# A nanobody against a Pedobacter Hpt domain

The site on this Hpt domain-containing protein from Pedobacter is largely helical and chemically mixed. Aliphatic and aromatic side chains lie among carboxylates, serines and a histidine, so a binder has to cover nonpolar surface while leaving the neighboring polar groups with partners or access to water. All structures and binding effects described here come from a computer model's assessment of the interface, not from experiment.

Target sequence: MRNTFQFSYINLDYVEEVSNGDLAYEKDIIELFISIIPQNVSSLLKQFELGSYQNVKRILHHMQSSTGIMGLNDKLGKYMDAIVEEDLENKVVKKNMQEISEVCLNAVEEAKNYLHTLE

Starting nanobody: QVQLVESGGGVVQAGGSLRLSCAASGSTSNINLMAWYRQAPGNVRRLVAAINVVKGSINYEDSVRGRFTISRDNAENTVSLQMNSLKPEDTAIYYCNVFYIAGDGNSLGASWGQGTQVTVSS

In silico complex, binder last:
Amino acid sequence: MRNTFQFSYINLDYVEEVSNGDLAYEKDIIELFISIIPQNVSSLLKQFELGSYQNVKRILHHMQSSTGIMGLNDKLGKYMDAIVEEDLENKVVKKNMQEISEVCLNAVEEAKNYLHTLE
Amino acid sequence: QVQLVESGGGVVQAGGSLRLSCAASGSTSNINLMAWYRQAPGNVRRLVAAINVVKGSINYEDSVRGRFTISRDNAENTVSLQMNSLKPEDTAIYYCNVFYIAGDGNSLGASWGQGTQVTVSS
């Protein structure tokens, strides 16, 4: 099936290369993304509220793999890299985490909408 | 992280059989998708067979359906591809691939093996 969906957040180039036209396998990969990212965002925000900034950095570092597979690094990289690699003030970290959360959750909704078009 | 090692490739006459094996090591308890791919010279890598570990579903490329069987050994985290009734068109480098959830559920990862050559002579 030719994909005509208009993406604002996700880039499927990698997933489409791996699935190579197999829509069931493409769906399986995208479902894994949908299942993990909301949990990451929830854990990220929780660790920030607890003051566990080492855990915030660890979660962000691991998230870069997931966001990379779905092509989100163009929108997220600067926010994630800044927190992981720099010693930022709490207000700046909070703002970056809000941006990360918004992009990630919008991407999850976009992914869900895309999967619906494949039914 | 998950590391993959393929084995079982070789040279076989048309109509013969081979069994490929892919051993996964590392954080293997969270593997969600396991697959075999192949790449013939001058062509793109294409999916041959896949197992969704969570759903239990299996998918095959049409040209191998009925001839190839993908299977998984849960105890050893090994995925195998039994290839029967081999044809010269099956000549390719065969790659193992997994998608997994790493660590404490924080990232989606992918791993590829180095590949194993299968050559089917007329």

Numbering runs sequentially along each chain, with no antibody scheme applied. Edits are always to the binder, and target residues are labeled as such. Each candidate is built from, and compared with, the incumbent, the best design so far.

At the start, the binder's framework, CDR1 and CDR2 gather around target V18, Y25 and D28, while CDR3 extends toward target I36, H62 and S66.

## The framework face and CDR3

The first candidate combines A35→E, N59→G, N97→L and F99→H, and it ranks far lower. The model cannot place it reliably. In the incumbent, binder A35 rests against target Y25, N97 hydrogen-bonds to that tyrosine, and N59 grazes target D22. Binder F99 covers target V18, I29 and I69. Bringing a carboxylate and a polar ring into these mostly nonpolar surroundings could be costly, but no edit can be singled out. The starting design stays.

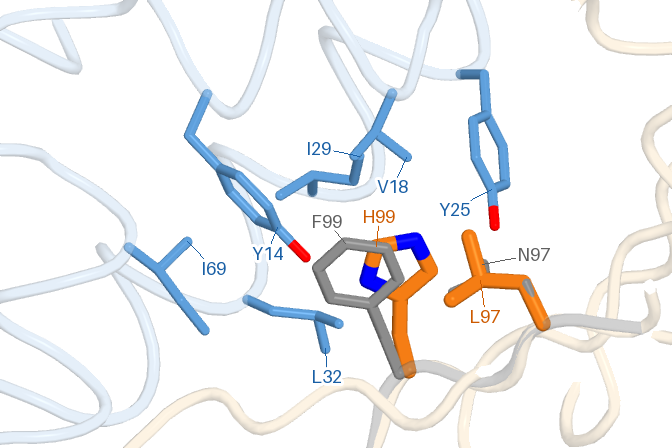
F99→H and N97→L laid onto the earlier pose near target V18, Y25, I29 and I69, with old side chains gray, new ones orange and target residues blue. The close-ups each come from a single predicted structure, whose polar contacts are dashed; the text goes by what most predictions agree on, which may be fewer bonds.

G105→Y, in CDR3, is favored by the calculation. The glycine only brushes target I36 and N40, whereas the tyrosine lies against target I59 and hydrogen-bonds through its backbone to target N40. Binder L108 gains a backbone-to-backbone bond with target S66, although binder N106 loses contact with target H62. The ring probably helps by covering surface that glycine cannot reach. This candidate becomes the incumbent.

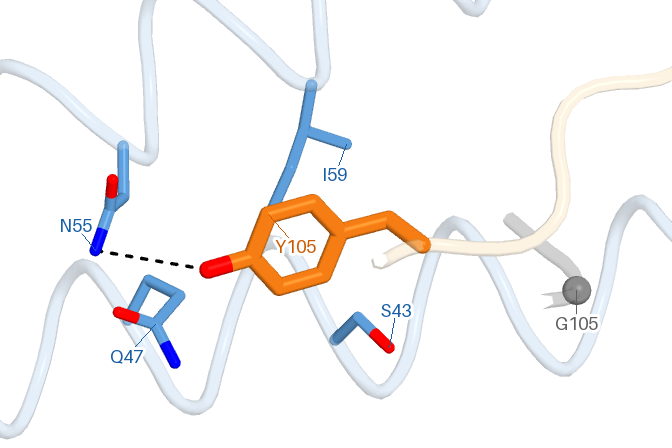
G105→Y beside target S43, N55 and I59, with the old binder laid onto the new pose.

With K55→Y, F99→Y, I101→F and Y105→M together, predicted affinity decreases sharply. No trustworthy complex emerges. The set removes binder K55's salt bridges to target D28 and E31, adds a hydroxyl to the ring facing target I29 and I69, enlarges the residue on target I36, and replaces the ring on target I59. Any of these might contribute, and all are dropped.

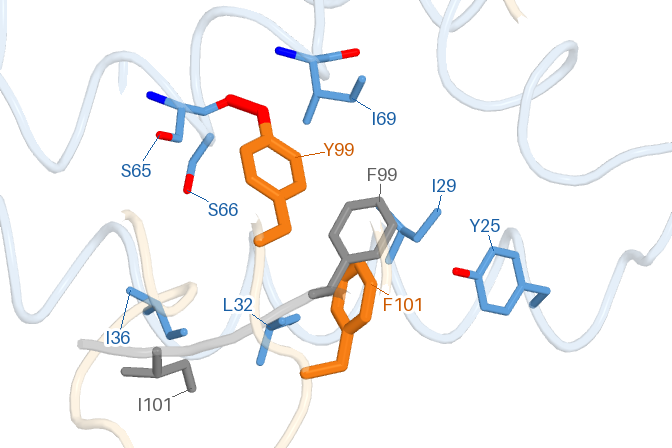
F99→Y and I101→F among target I29, L32, I36 and I69.

## Target Y25 and the nearby carboxylates

A35→V leaves the ranking essentially unchanged. In the incumbent's model the alanine only skims target Y25. Valine makes fuller contact, and binder F99 now meets that ring too. There seems to be room for a slightly larger nonpolar group, but filling it brings no evident benefit, so alanine stays.

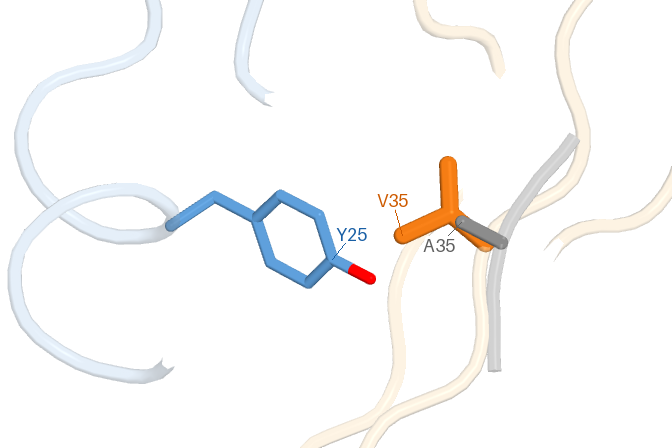
A35→V next to target Y25.

The calculation disfavors K55→H, in CDR2. Lysine forms salt bridges with target D28 and E31, while histidine makes only a glancing contact with target E31. Being shorter and mostly uncharged at neutral pH, it is likely a poor partner for this acidic patch. Binder L108 also loses its contact with target F33 and its backbone-to-backbone bond with target S66. Lysine is retained.

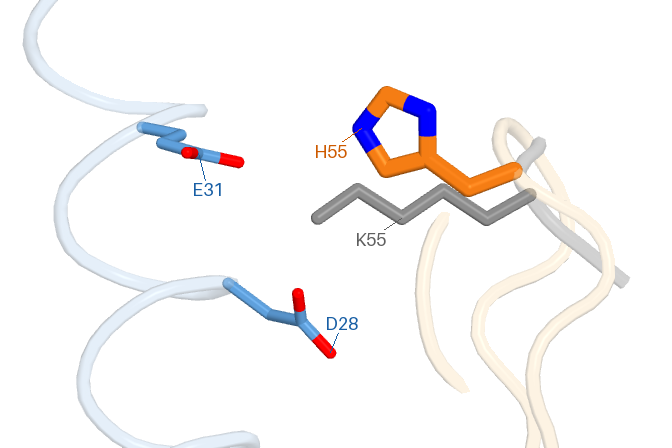
K55→H facing target D28 and E31.

## CDR3 along the target helices

L108→I ranks higher. Both side chains contact target L32, S66 and I69, and both residues make backbone hydrogen bonds to target S65 and S66. Isoleucine trades target F33 for I36 and gives up the backbone-to-backbone bond with target S66. Meanwhile binder I101 gains contact with target L32 as binder L33 loses it. Since the isomers have similar size and hydrophobicity, the gain plausibly comes from shape, with branching nearer the backbone suiting this patch. I108 is carried forward.

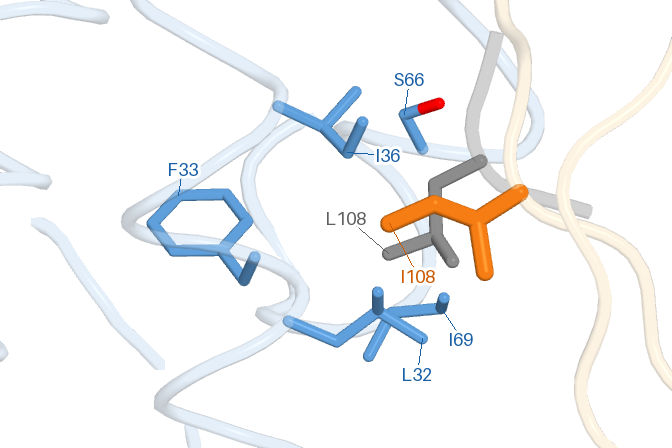
L108→I among target L32, F33, I36, S66 and I69.

Next, I108→D is strongly disfavored, and the model finds no dependable binding arrangement. The isoleucine it replaces sits against target L32, I36 and I69. A carboxylate in that spot would have to shed water with no positive partner among those side chains, a likely reason for the drop. Isoleucine remains.

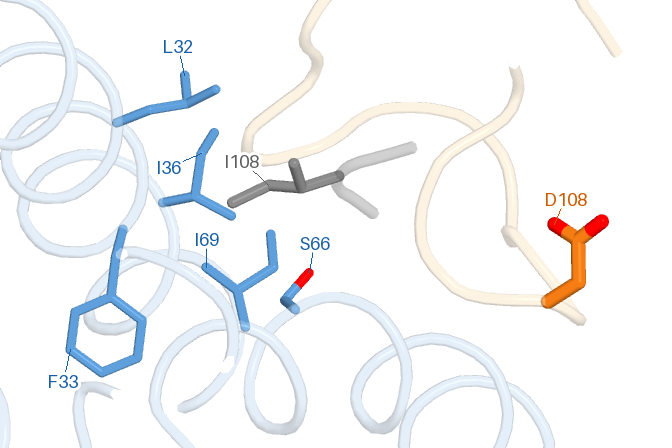
I108→D laid onto the earlier pose, with target L32, I36, S66 and I69.

A candidate carrying N97→K, F99→G, Y105→I and S107→R ranks far lower. Its placement is too uncertain for new contacts to be read. Glycine removes the ring that touches target Y14, V18, I29, L32 and I69, and isoleucine replaces a tyrosine that reaches target N55 and I59. Long cationic chains take the place of compact residues at target Y25 and H62. Lost nonpolar contact and crowding are both possible, and the incumbent stands.

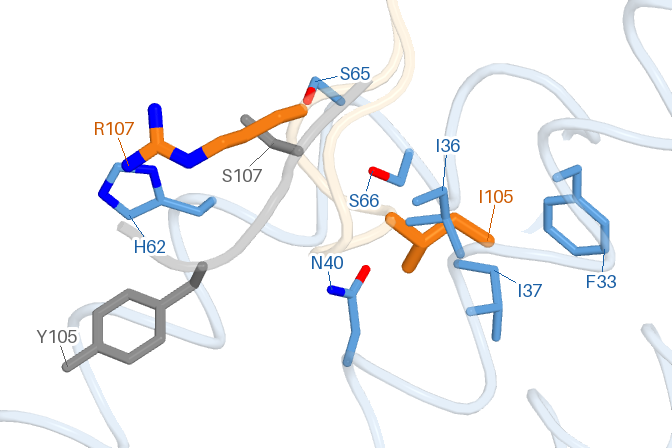
Y105→I and S107→R laid onto the earlier pose near target I36, N40, H62 and S66.

## CDR1, CDR2 and the surroundings of target Y25

Predicted affinity increases with A50→F. Alanine contacts target Y25 alone, whereas phenylalanine spans target A24 and Y25. Binder L47 gains a backbone hydrogen bond to target N20, and binder N97 loses its hydrogen bond to target Y25. Broader nonpolar coverage of this helix may outweigh that loss. The F50 design takes over as incumbent.

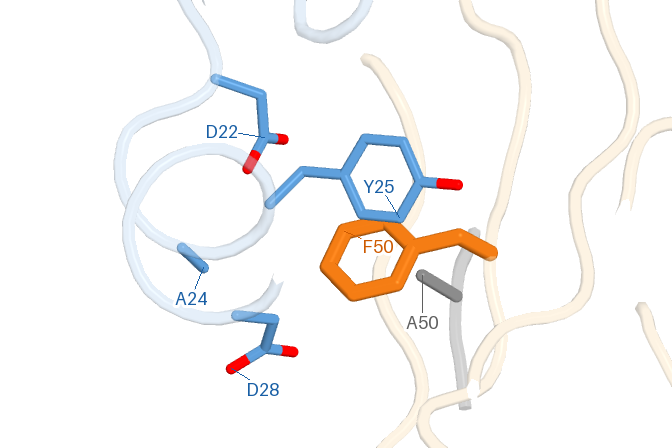
A50→F beside target A24 and Y25.

Together, L33→I, F50→E, Y105→Q and N106→S are heavily disfavored. The calculation yields no credible pose. In the incumbent, binder L33 meets target Y25, D28 and I29, Y105 lies against target S43 and I59, and N106 hydrogen-bonds to target Q39 and N40. Glutamate at 50 would exchange the ring on target A24 and Y25 for a negative charge near target D22 and D28. That looks unfavorable, but its effect cannot be separated from the rest. None of these edits is kept.

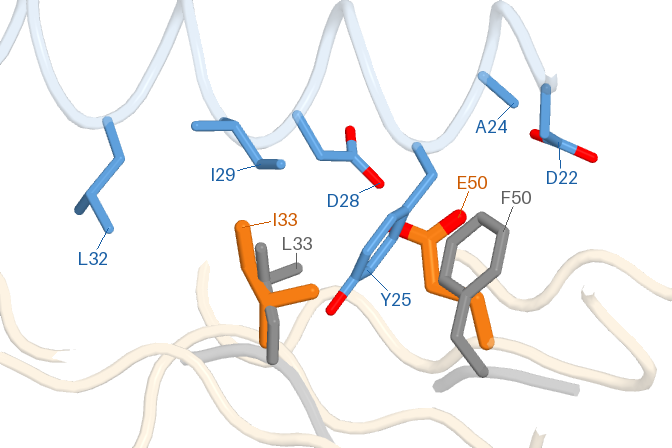
L33→I and F50→E near target D22, A24, Y25, D28 and I29.

L33→Y alone brings a large decrease in predicted affinity. Tyrosine keeps the contacts with target Y25 and D28 and adds a hydrogen bond to the target D28 backbone, but it no longer touches target I29. Binder R45 and L47 lose their backbone bonds to target N20, although R46 now meets it, and binder N52 loses its close fit against target D28. The larger ring may displace the neighboring interface, at a cost the new hydrogen bond cannot repay. Leucine stays.

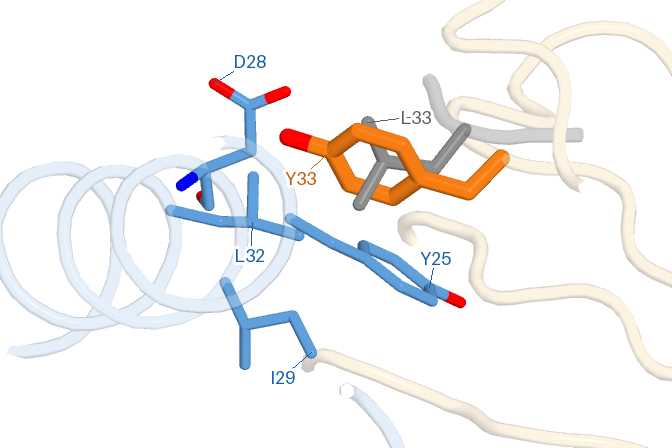
L33→Y among target Y25, D28, I29 and L32.

N97→I also ranks far lower. Both asparagine and isoleucine make only marginal contact with target Y25, and the other changes are gains: binder Y37 meets target Y25 and binder Y105 meets target R58. These contacts do not explain the result. Asparagine is kept.

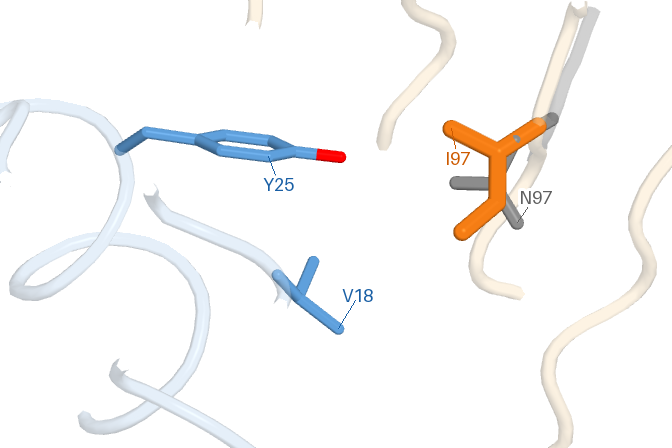
N97→I near target V18 and Y25.

## CDR3 and its neighbors

For I108→T, the calculation is strongly unfavorable. Threonine keeps the backbone bonds to target S65 and S66 and adds a further hydrogen bond to S66. It still touches target L32 but no longer reaches target I36 or I69. Elsewhere, binder N97 regains its bond to target Y25 and binder F99 leaves target Y14. Threonine branches as isoleucine does, so this result and the aspartate result suggest that the position needs nonpolar bulk. I108 holds.

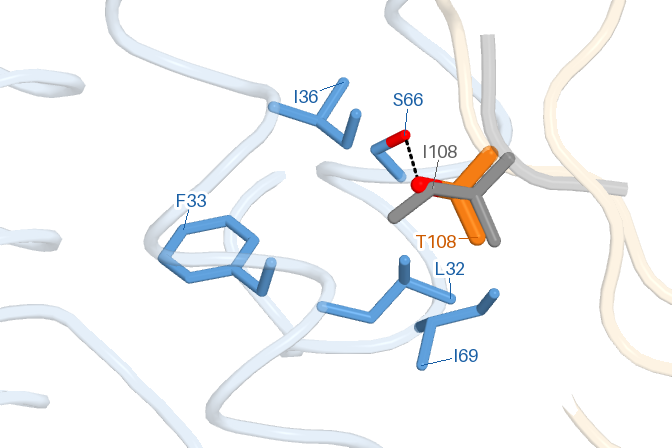
I108→T among target L32, I36, S66 and I69.

The combination of N32→Q, A102→D, G109→Y and A110→P ranks higher. Binder Q32 preserves the contact with target L32, and position 102 has no lasting target contact before or after. Where glycine had no regular partner, Y109 hydrogen-bonds to target H62 and rests against target S65. P110 grazes target Y14, as alanine did, and also target S65.

Binder Y105 now lies against target R58 and H62 but loses its backbone bond to target N40. Binder R45 loses its bond to target N20, and F99 its contact with target V18. The added contacts or a stiffer loop could account for the gain, but no single edit can be credited. All four enter the incumbent.

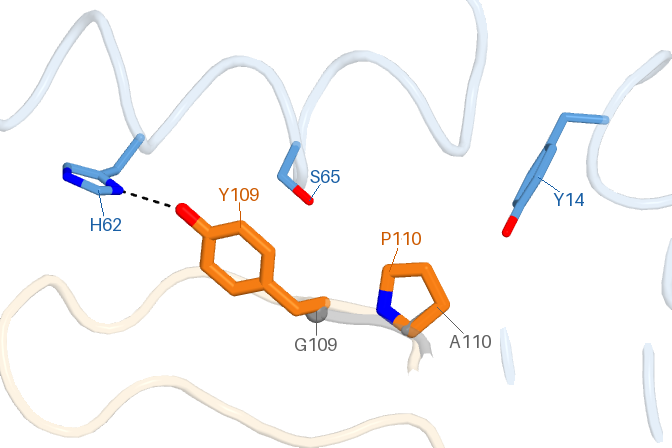
G109→Y and A110→P near target Y14, H62 and S65.

Y109→W makes no appreciable difference to predicted affinity. Tryptophan still rests against target S65 but lacks the hydrogen bond to target H62, and binder S107 loses its bond to that histidine's backbone. These bonds appear dispensable, or else are offset by the larger ring. Tyrosine is retained.

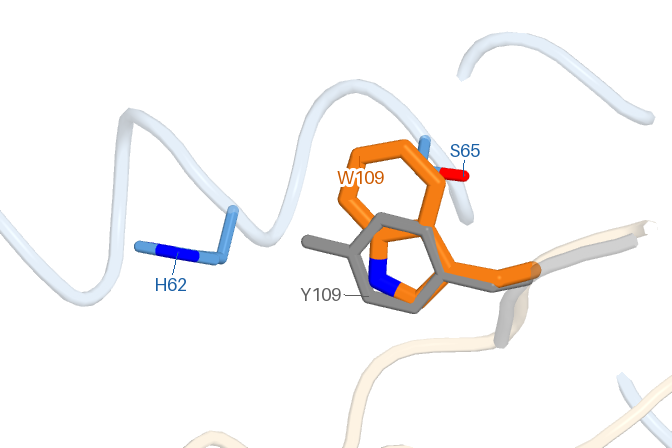
Y109→W beside target H62 and S65.

Predicted affinity decreases steeply with S57→A, N97→D, I101→F and Y105→F. Binder positions 57 and 97 lose their faint contacts with target D28 and Y25, respectively. F101 covers target L32 and I36 as isoleucine did, and F105 keeps target R58 while trading target H62 for I59. Binder F99 gains contact with target I69, and binder N106 with target I36. Such modest shifts do not account for so large a drop, and the set is discarded.

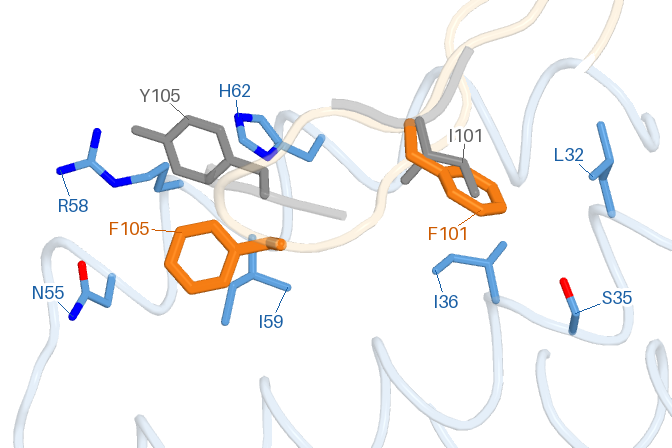
Y105→F and I101→F near target L32, I36, R58, I59 and H62.

N97→P is disfavored by the calculation. Proline loses asparagine's slight contact with target Y25, while binder Y37 picks up that ring and binder F99 reaches target I69. Again the contacts offer little explanation. Since isoleucine also ranks lower here, asparagine may help to support the base of CDR3, though this is only an inference. N97 stays.

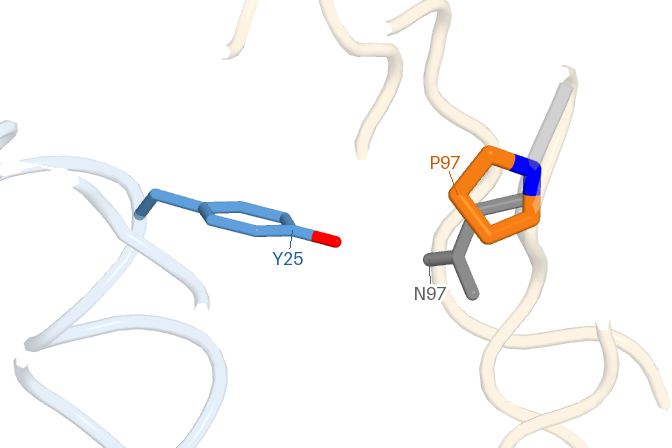
N97→P near target Y25.

Y109→V ranks about level with the incumbent. Valine only skims target S65 and makes no hydrogen bond to target H62, and binder S107 loses both its bond and its close contact with that histidine. With tyrosine, tryptophan and valine faring alike, neither the ring nor its hydroxyl seems essential. The incumbent keeps Y109.

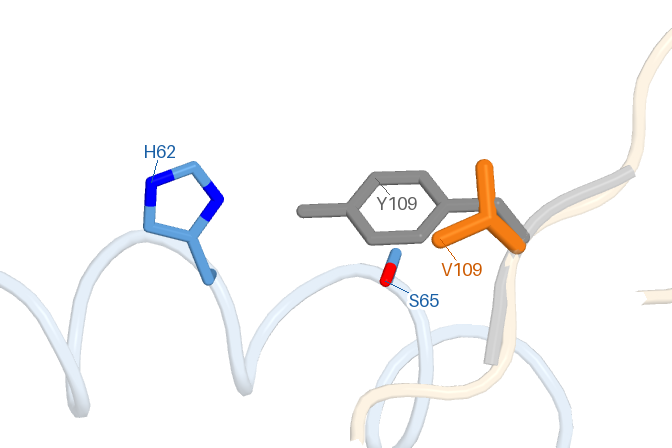
Y109→V beside target H62 and S65.

## What the predictions favor at this site

The best design carries N32→Q, A50→F, A102→D, G105→Y, L108→I, G109→Y and A110→P. It ranks far higher than the starting nanobody, and its interface is modelled with confidence.

Final nanobody: QVQLVESGGGVVQAGGSLRLSCAASGSTSNIQLMAWYRQAPGNVRRLVAFINVVKGSINYEDSVRGRFTISRDNAENTVSLQMNSLKPEDTAIYYCNVFYIDGDYNSIYPSWGQGTQVTVSS

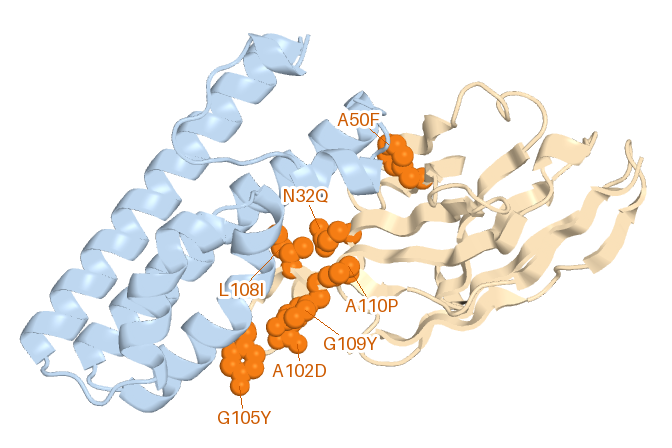
The whole final complex, with the target pale blue, the binder pale orange and side chains that differ from the start shown as orange spheres.

The predictions favor well-fitted nonpolar side chains at the center of the site. Binder position 108 does best with isoleucine against target L32, I36 and I69, with its backbone bonded to target S65 and S66. Leucine is preferred to tyrosine at binder 33, against target Y25 and I29. Aromatic rings improve on small residues at binder 50, over target A24 and Y25, and at 105, which ends up against target R58 and H62. Binder F99 and I101 add nonpolar contact, though neither is tested alone.

Around this center, the calculation favors lysine at binder 55, opposite target D28 and E31, and asparagine at 97, for reasons the contacts leave unclear. Binder Y37, L47, N52 and N106 supply hydrogen bonds whose individual value is untested. Position 35 accepts alanine or valine, and 109 accepts tyrosine, tryptophan or valine.

The changes to avoid, by these predictions, are a small polar or acidic residue at binder 108, tyrosine at 33, histidine at 55, and isoleucine or proline at 97. At both 33 and 108, an extra hydrogen bond fails to make up for a poorer nonpolar fit.